Nanobody replacements against an AP complex sigma subunit

The target is the AP complex subunit sigma from rosids.

Target sequence: MIHFVLLISRQGKVRLTKWYSPYSQKERTKVLRELSGVILTRGPKLCNFVEWRGYKVVYKRYASLYFCMCIDQDDNELEVLEIIHHYVEILDRYFGSL

Starting nanobody, numbered sequentially along the chain: QVQLQESGGGLVQSGGSLRLSCAASRNSDGLFGVGWYRQAPGNQRELVASISILDRTNYVDSVKGRFTISRDIAENTVYLQMNSLNPEDTAVYYCKGETFVDSSALAYWGKGTQVTVSS

Backbone model:
């Protein structure tokens, strides 16, 4: 199950959030702060997922944006990376014909 | 607030080259698309080249093969390499960046950089 989707910039600006599991506003703020700190400090050679609070956070950088999806530990991170890329393609076509 | 700063303009002889830079200001990253526009005196501002978040590029026909748009992710900078310049390329060149916050589309313009091509 995907619990949430985050789109954050390299400088930590939140561009999009989608919450699929129940999170209070206080919890949402804490998630954003913690995950920004974890993901944005990782080197480029590390794998595209990290364990966080018993979940798996799968992420991919496109230009200066990080696309992140939080999933259960038993979910397939490679399938989620494909979902992330497809999501970016949809957004790119919606916004990218400037 | 997001701001874009162009640089690299100047005076160049016909047949010469210039590289324009579009740098986002402090805290201004995460653009989905960046475009270069130009405006000559008495003309409308026209799109010259654009680059998407997936590095898909588009060019106006008059610059194809001469201009190249590219991105340096580490520097948060988009470049326009302009080769084989001719006097018709003389204009103020503007950088436009586009993004969104949730469902709201946002656009930002730079102040422009002058390119003058002498014969």
């Amino acid at each position: 199950m995907i619990h949430f989707v985050l789109l954050i910039s390299r400088q930590g600006k939140v561009r999009l959030t989608k919450w699929y599991s129940p999170y209070s506003q206080k919890e949402r703020t804490k998630v954003l702060r913690e995950l920004s700190g974890v993901i944005l400090t990782r080197g480029p050679k590390l794998c595209n997922f990290v364990e966080w609070r018993g979940y798996k956070v799968v992420y991919k950088r496109y230009a200066s944006l990080y696309f992140c999806m939080c999933i259960d530990q038993d979910d397939n991170e490679l399938e989620v990376l494909e979902i992330i890329h497809h999501y970016v393609e949809i957004l790119d076509r919606y916004f990218g014909s400037l | 607030q997001v701001q874009l700063q162009e640089s690299g303009g100047g005076l160049v002889q016909s047949g010469g080259s210039l590289r324009l830079s579009c740098a986002a200001s402090r805290n201004s990253d995460g653009l989905f698309g960046v475009g270069w526009y130009r405006q000559a005196p008495g003309n409308q501002r026209e799109l010259v080249a654009s680059i998407s978040i997936l590095d898909r590029t588009n060019y106006v026909d008059s610059v194809k093969g001469r201009f190249t748009i590219s991105r340096d992710i580490a520097e948060n900078t988009v470049y326009l390499q302009m080769n084989s310049l001719n006097p018709e390329d003389t204009a103020v060149y503007y950088c436009k960046g586009e993004t969104f916050v949730d469902s709201s589309a946002l656009a930002y313009w730079g102040k422009g950089t002058q390119v003058t091509v002498s014969s």

All structures and changes in binding described here are computed by modelling the interface, and none is measured.

The first mutant, Leu31Thr + Phe32Arg, ranks far worse than the starting nanobody, and the model cannot place it reliably on the target. In CDR1, Leu31 only grazes the target's Ser64, whereas Phe32 rests against the target's Leu65, Phe67 and Leu91. Putting a charged arginine among those hydrophobic side chains is the likelier problem, though the two replacements are not separated here.

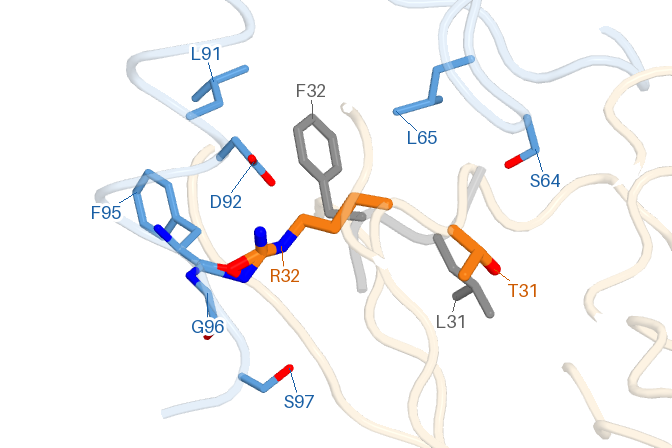
Phe32Arg and Leu31Thr near the target's Ser64, Leu65, Leu91 and Phe95, with old side chains in gray, new ones in orange and target residues in blue. Each close-up shows one of several predicted models, with close polar atoms joined by dashes; a bond that most other predictions lack is treated as absent in the text.

Gly30Leu, also in CDR1, is predicted to weaken binding relative to the starting design. The glycine makes a backbone hydrogen bond to the target's Ser64, while the leucine lies against the target's Arg15 instead. Next door, the binder's Asp29 loses its hydrogen bonds to the target's Ser9 and to the backbone of Arg10 and Gln11. The added side chain seems to disturb the loop, trading well-placed polar contacts for a little packing.

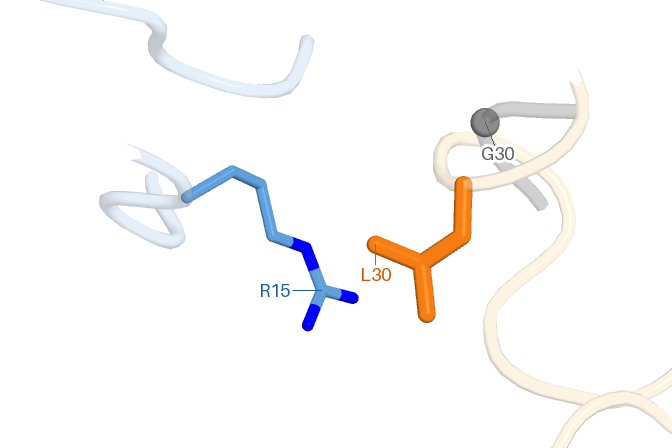
Gly30Leu beside the target's Arg15, with the old binder laid onto the new pose.

With Ser52Thr + Ile53Asn + Phe100Glu, predicted affinity decreases sharply and no dependable pose emerges. Ser52 in CDR2 had hydrogen bonded to the target's Asp92, and Ile53 had fitted against the target's Tyr62, Leu65, Phe67 and Asp92. Phe100 in CDR3 had covered the target's Leu7, Leu16 and Phe95. Making both hydrophobic residues polar plausibly explains the loss, but the blame cannot be divided.

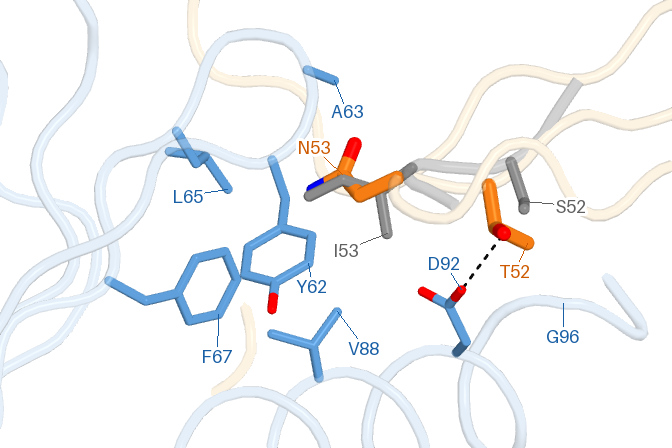
Ile53Asn and Ser52Thr near the target's Tyr62, Leu65, Phe67 and Asp92.

Gly30Phe is predicted to destabilize the complex severely. The model finds no convincing arrangement to replace the one in which the glycine backbone bonds to the target's Ser64. Phenylalanine is bulkier than leucine and fares worse, which suggests limited room here, or a loop shape that depends on glycine's flexibility.

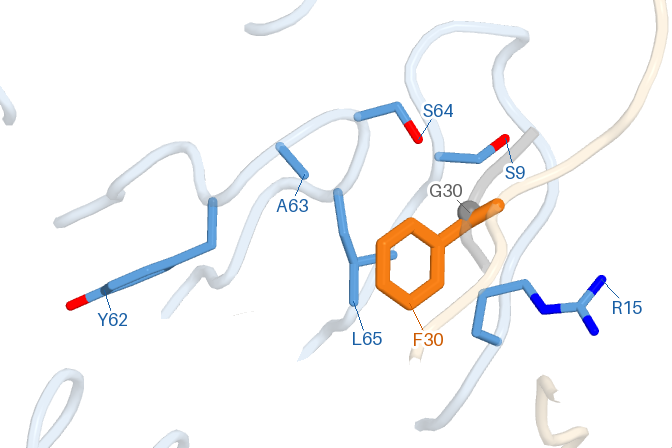
Gly30Phe among the target's Ser9, Arg15, Ser64 and Leu65.

Phe32Gly ranks far below the starting design, again without a trustworthy pose. This replacement removes the ring that sat against the target's Leu65, Phe67 and Leu91 and introduces no charge. Together with the arginine mutant, it suggests that this patch needs to be filled by a large hydrophobic side chain.

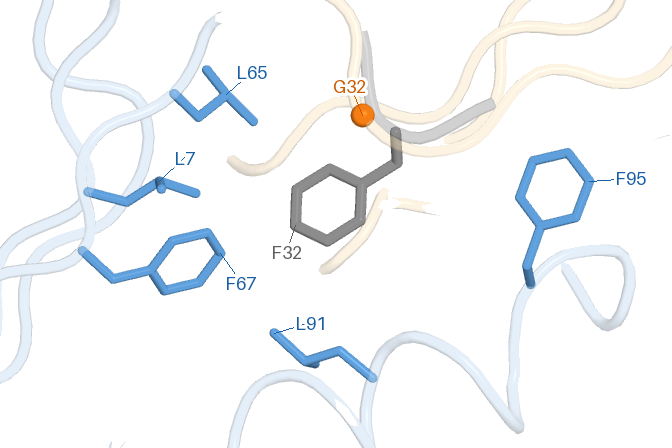
Phe32Gly facing the target's Leu7, Leu65, Phe67, Leu91 and Phe95.

For Gly30Ser + Leu54Val + Val101Ile, the prediction is much weaker binding, with the nanobody's placement left uncertain. Leu54 in CDR2 had reached the target's Tyr62, Val88, Glu89 and Asp92, and a shorter, branched valine may not span that surface. Val101 in CDR3 had only brushed the target's Arg15. Since the sensitive Gly30 changes too, no single replacement can be held responsible.

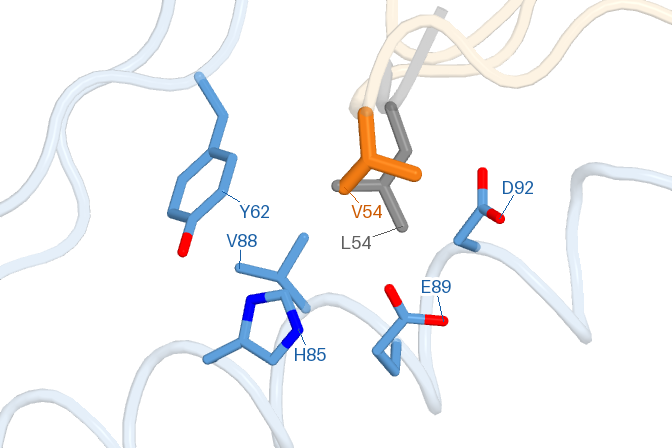
Leu54Val near the target's Tyr62, Val88, Glu89 and Asp92.

Phe100Ser on its own causes a large decrease in predicted affinity and leaves no reliable pose. A small hydroxyl side chain cannot cover the target's Leu7, Leu16 and Phe95 as the ring does. The binder's Phe100 therefore looks like another hydrophobic anchor alongside Phe32.

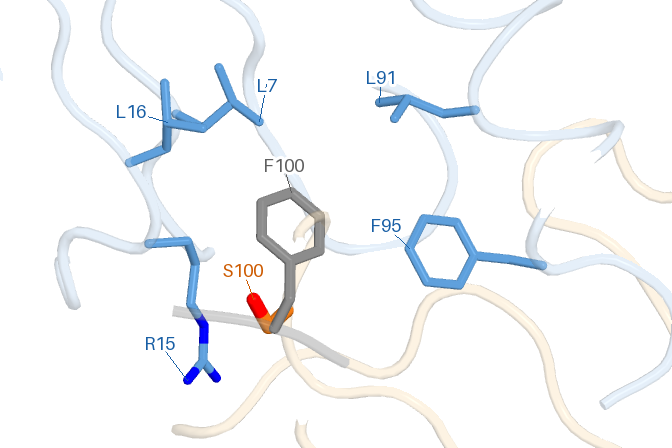
Phe100Ser facing the target's Leu7, Leu16, Leu91 and Phe95.

Gly30Leu + Arg56Glu + Phe100Asp ranks worse than the starting design. Asp100 gives up the hydrophobic contacts but forms salt bridges with the target's Lys13 and Arg15, which may be why this mutant holds a pose where the serine did not. In CDR2, Arg56 had a salt bridge to the target's Asp92, and Glu56 makes no lasting contact. Leu30 keeps the backbone bond to the target's Ser64 this time, yet the binder's Asp29 again loses its bonds to the backbone of the target's Arg10 and Gln11. The new charge pairs apparently cannot cover these losses.

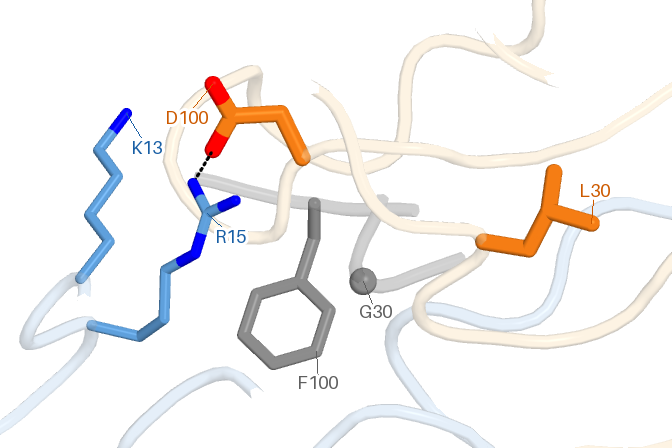
Phe100Asp and Gly30Leu with the target's Lys13 and Arg15, the old binder laid onto the new pose.

Gly33Asp + Glu98Ala is predicted to stabilize the complex and becomes the running best. Gly33 in CDR1 hardly reached the target's Leu98, while Asp33 lies against both Phe95 and Leu98, although it comes near the like charge of the target's Asp92. In CDR3, Glu98 had contacted the target's Leu98, and Ala98 now meets Phe95. The binder's Tyr37 also gains a hydrogen bond to the backbone of the target's Leu98, while some packing by the binder's Phe32, Ile53 and Leu54 is lost. Closer contact around the target's Phe95 may be the benefit, and either replacement could supply it.

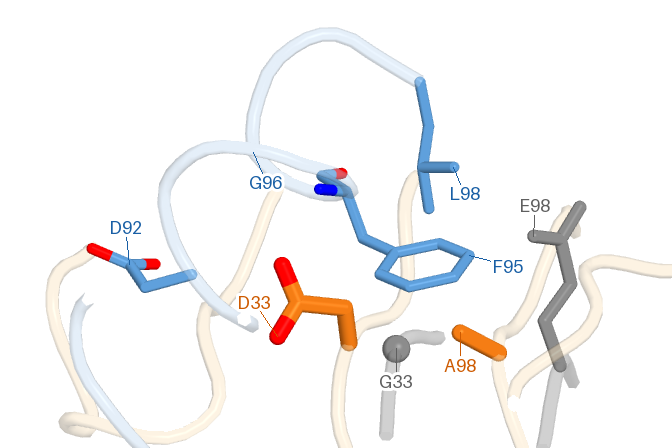
Gly33Asp and Glu98Ala near the target's Asp92, Phe95 and Leu98.

Adding Leu31Val leaves predicted affinity about the same, and it is not kept. Leucine skims the target's Ala63 and Ser64, and valine skims only Ala63. The binder's Asp33 picks up a hydrogen bond to the backbone of the target's Gly96, without evident benefit. Position 31 seems peripheral, which fits the suspicion that Phe32Arg did the damage in the first mutant.

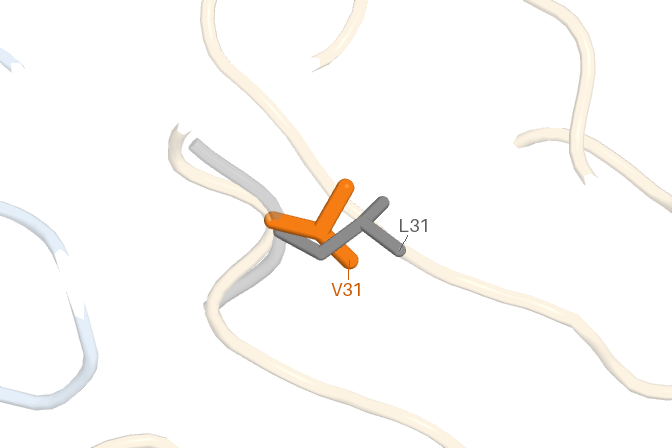
Leu31Val, with no target residue close enough to be drawn.

Arg26Trp + Asp29Asn + Ser52Gly also ranks level with the running best, which stays as it is. Arg26 in CDR1 had only slight contact with the target's Lys13, and the tryptophan has no consistent partner. Asn29 hydrogen bonds to and lies against the target's Arg15, giving up the aspartate's contacts with Ser9 and Gln11. Gly52 loses the hydrogen bond to the target's Asp92, and Gly30 loses its bond to the target's Ser64. These polar contacts appear exchangeable, at least in this combination.

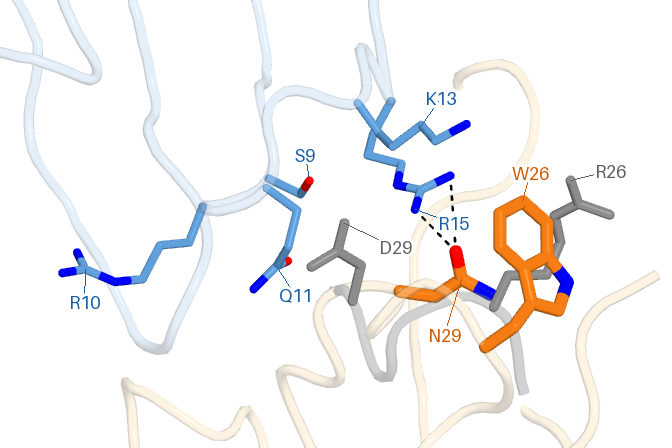
Asp29Asn and Arg26Trp near the target's Ser9, Gln11, Lys13 and Arg15.

Predicted affinity increases with Ser28Asp + Ala105Pro + Leu106Arg, and all three are carried forward. Ser28 in CDR1 had no stable partner, whereas Asp28 forms a salt bridge with the target's Arg15. In CDR3, Pro105 extends the alanine's contact with the target's Phe95 to include Leu91, and its ring may also stiffen the loop. Arg106, like the leucine before it, scarcely reaches the target's Phe95. The salt bridge and the proline are both reasonable sources of the gain.

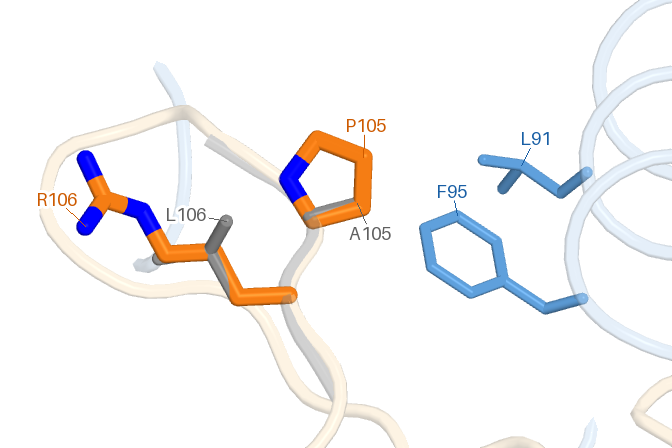
Ala105Pro and Leu106Arg near the target's Leu91 and Phe95.

Val34Thr + Ile53Phe ranks far worse than the new running best. Thr34 in CDR1 loses the valine's faint contact with the target's Leu98. Phe53 retains the isoleucine's contacts with the target's Tyr62, Phe67, Val88 and Asp92, and adds Ala63 and a backbone hydrogen bond to Asp92. Elsewhere, the binder's Pro105 shifts from the target's Leu91 toward Tyr94. The contacts do not explain so large a drop. The ring might crowd the site, or threonine might unsettle the nanobody's core.

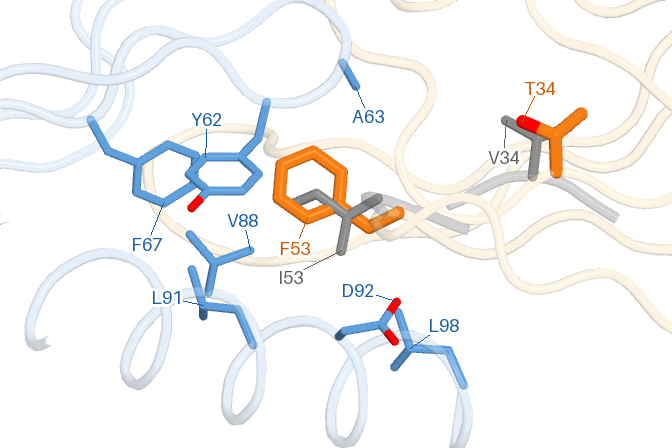
Ile53Phe and Val34Thr with the target's Tyr62, Phe67, Val88, Asp92 and Leu98.

Asp55Gly in CDR2 is predicted to strengthen binding and joins the running best. Neither residue makes a sustained contact with the target, so the effect is probably indirect. The binder's Phe32 gains packing against the target's Leu7 and Phe67, and Ile53 regains the target's Leu65, while the binder's Asp28 and Asp29 lose salt bridges to the target's Arg15. Glycine may ease the CDR2 turn and let the hydrophobic residues settle. Removing a negative charge from a loop that faces the target's Glu89 and Asp92 could also help.

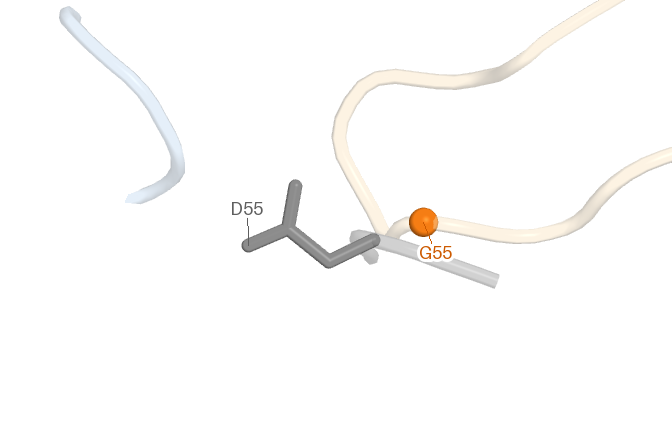
Asp55Gly, with no target residue near enough to be shown.

Asp28Ser + Asp33Ser + Thr57Ile ranks better and takes over as the running best. Position 28 returns to its original serine, giving up little, since the aspartate by now only grazes the target's Arg15. Where Asp33 rested against the target's Phe95, Ser33 hydrogen bonds to that residue's backbone. Position 57 in CDR2 has no regular target contact before or after, and the binder's Asn27 gains a backbone hydrogen bond to the target's Gln11. A neutral hydrogen bond donor near the target's Asp92 plausibly suits position 33 better than an acid, though that replacement is not tested alone.

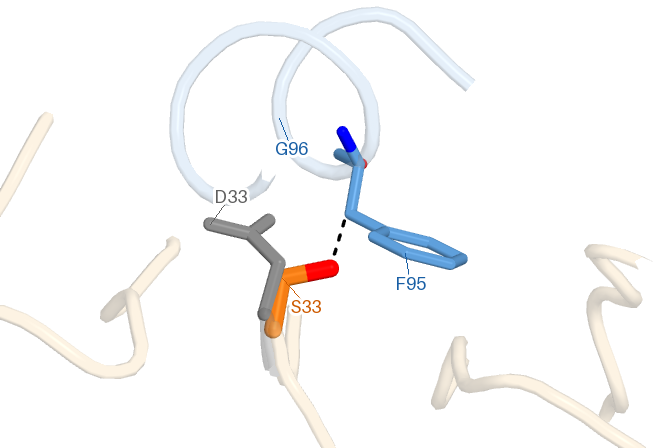
Asp33Ser beside the target's Phe95 and Gly96.

Gly30Asp is predicted to weaken binding greatly compared with the running best. The aspartate keeps the backbone bond to the target's Ser64, contacts Ser9 and Leu65, and forms a salt bridge with Arg15. However, the binder's Asp29 loses its bonds to the target's Ser9 and Arg10 backbone, and Asn27 loses its bond to the target's Gln11. As with leucine, a side chain here seems to displace its neighbors, even when its charge is complementary.

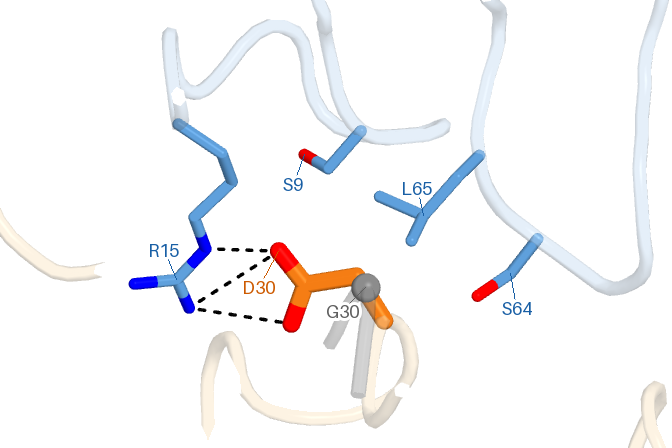
Gly30Asp among the target's Ser9, Arg15, Ser64 and Leu65.

Ser28Tyr + Leu54Asn + Thr99Ile decreases predicted affinity and is not retained. Tyr28 stays at the edge, just reaching the target's Arg15. Asn54 exchanges the leucine's broad contact with the target's Tyr62, Val88, Glu89 and Asp92 for a hydrogen bond to Glu89. In CDR3, Ile99 loses the threonine's contact with the target's Arg15, and several CDR1 hydrogen bonds also disappear. Reduced packing at positions 54 and 99 is a plausible cause.

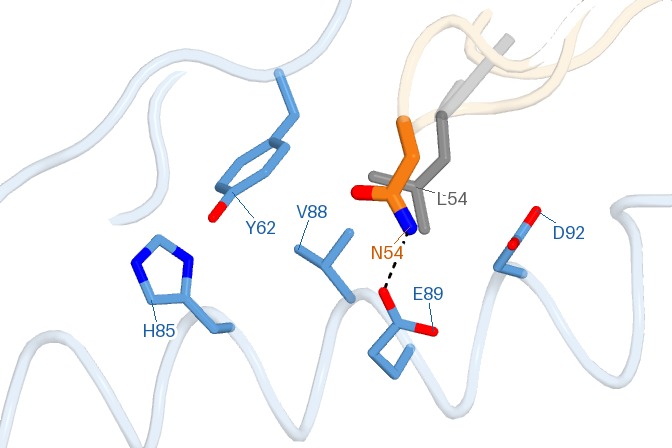
Leu54Asn near the target's Tyr62, Val88, Glu89 and Asp92.

Thr99Ile + Pro105Val + Arg106Asp is predicted to destabilize the complex markedly. Ile99 again fails to hold the target's Arg15. Pro105 had lain against the target's Tyr94 and Phe95, and valine keeps only Phe95, while position 106 remains marginal despite its reversed charge. The binder's Asn27 and Asp29 also lose bonds to the target's Arg10 and Gln11 loop. A change in CDR3 shape may be spreading across the interface, but the individual effects are unresolved.

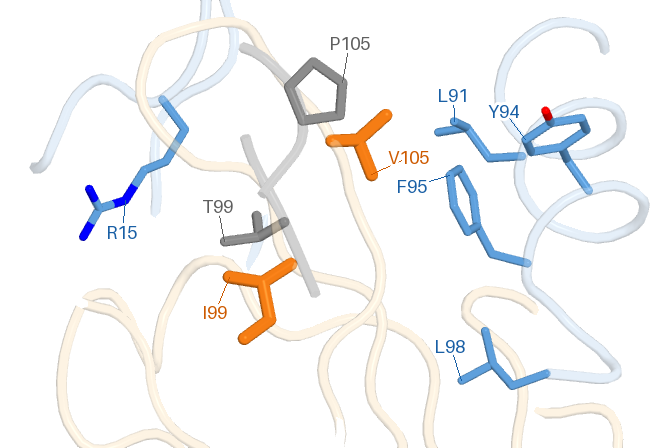
Pro105Val and Thr99Ile near the target's Arg15, Tyr94 and Phe95.

The overall best design is thus the one reached with Asp28Ser + Asp33Ser + Thr57Ile. Relative to the start it carries Gly33Ser + Asp55Gly + Thr57Ile + Glu98Ala + Ala105Pro + Leu106Arg, ranks far better, and has a confidently predicted interface.

Final sequence: QVQLQESGGGLVQSGGSLRLSCAASRNSDGLFSVGWYRQAPGNQRELVASISILGRINYVDSVKGRFTISRDIAENTVYLQMNSLNPEDTAVYYCKGATFVDSSPRAYWGKGTQVTVSS

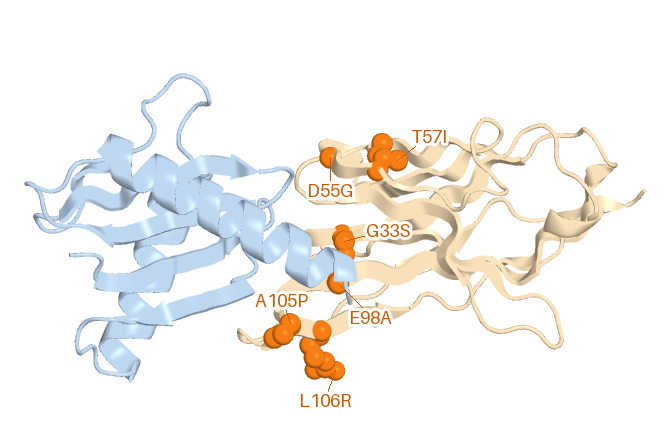
The whole final complex, with the target in pale blue, the binder in pale orange and side chains that differ from the start as orange spheres.

For this target, the predictions favor a binder that covers the hydrophobic surface formed by Leu7, Leu16, Leu65, Phe67, Leu91 and Phe95. The binder's Phe32 and Phe100 carry that contact, with the aliphatic Ile53 and Leu54 extending it toward the target's Tyr62 and Val88. Around the target's Phe95, the favored design uses compact residues, namely Ser33, Ala98 and Pro105.

At the polar rim, the predictions favor glycine at binder position 30, with a hydrogen-bonding residue at 29 facing the target's Ser9, Gln11 and Arg15. The best design also keeps Thr99 against the target's Arg15, Ser52 and Arg56 against the target's Asp92, and a glycine at 55. They disfavor any side chain tried at position 30, small or polar residues at 32 and 100, and the combinations that alter 53 or 54. A new salt bridge is not expected to pay for losing an aromatic anchor or disturbing CDR1.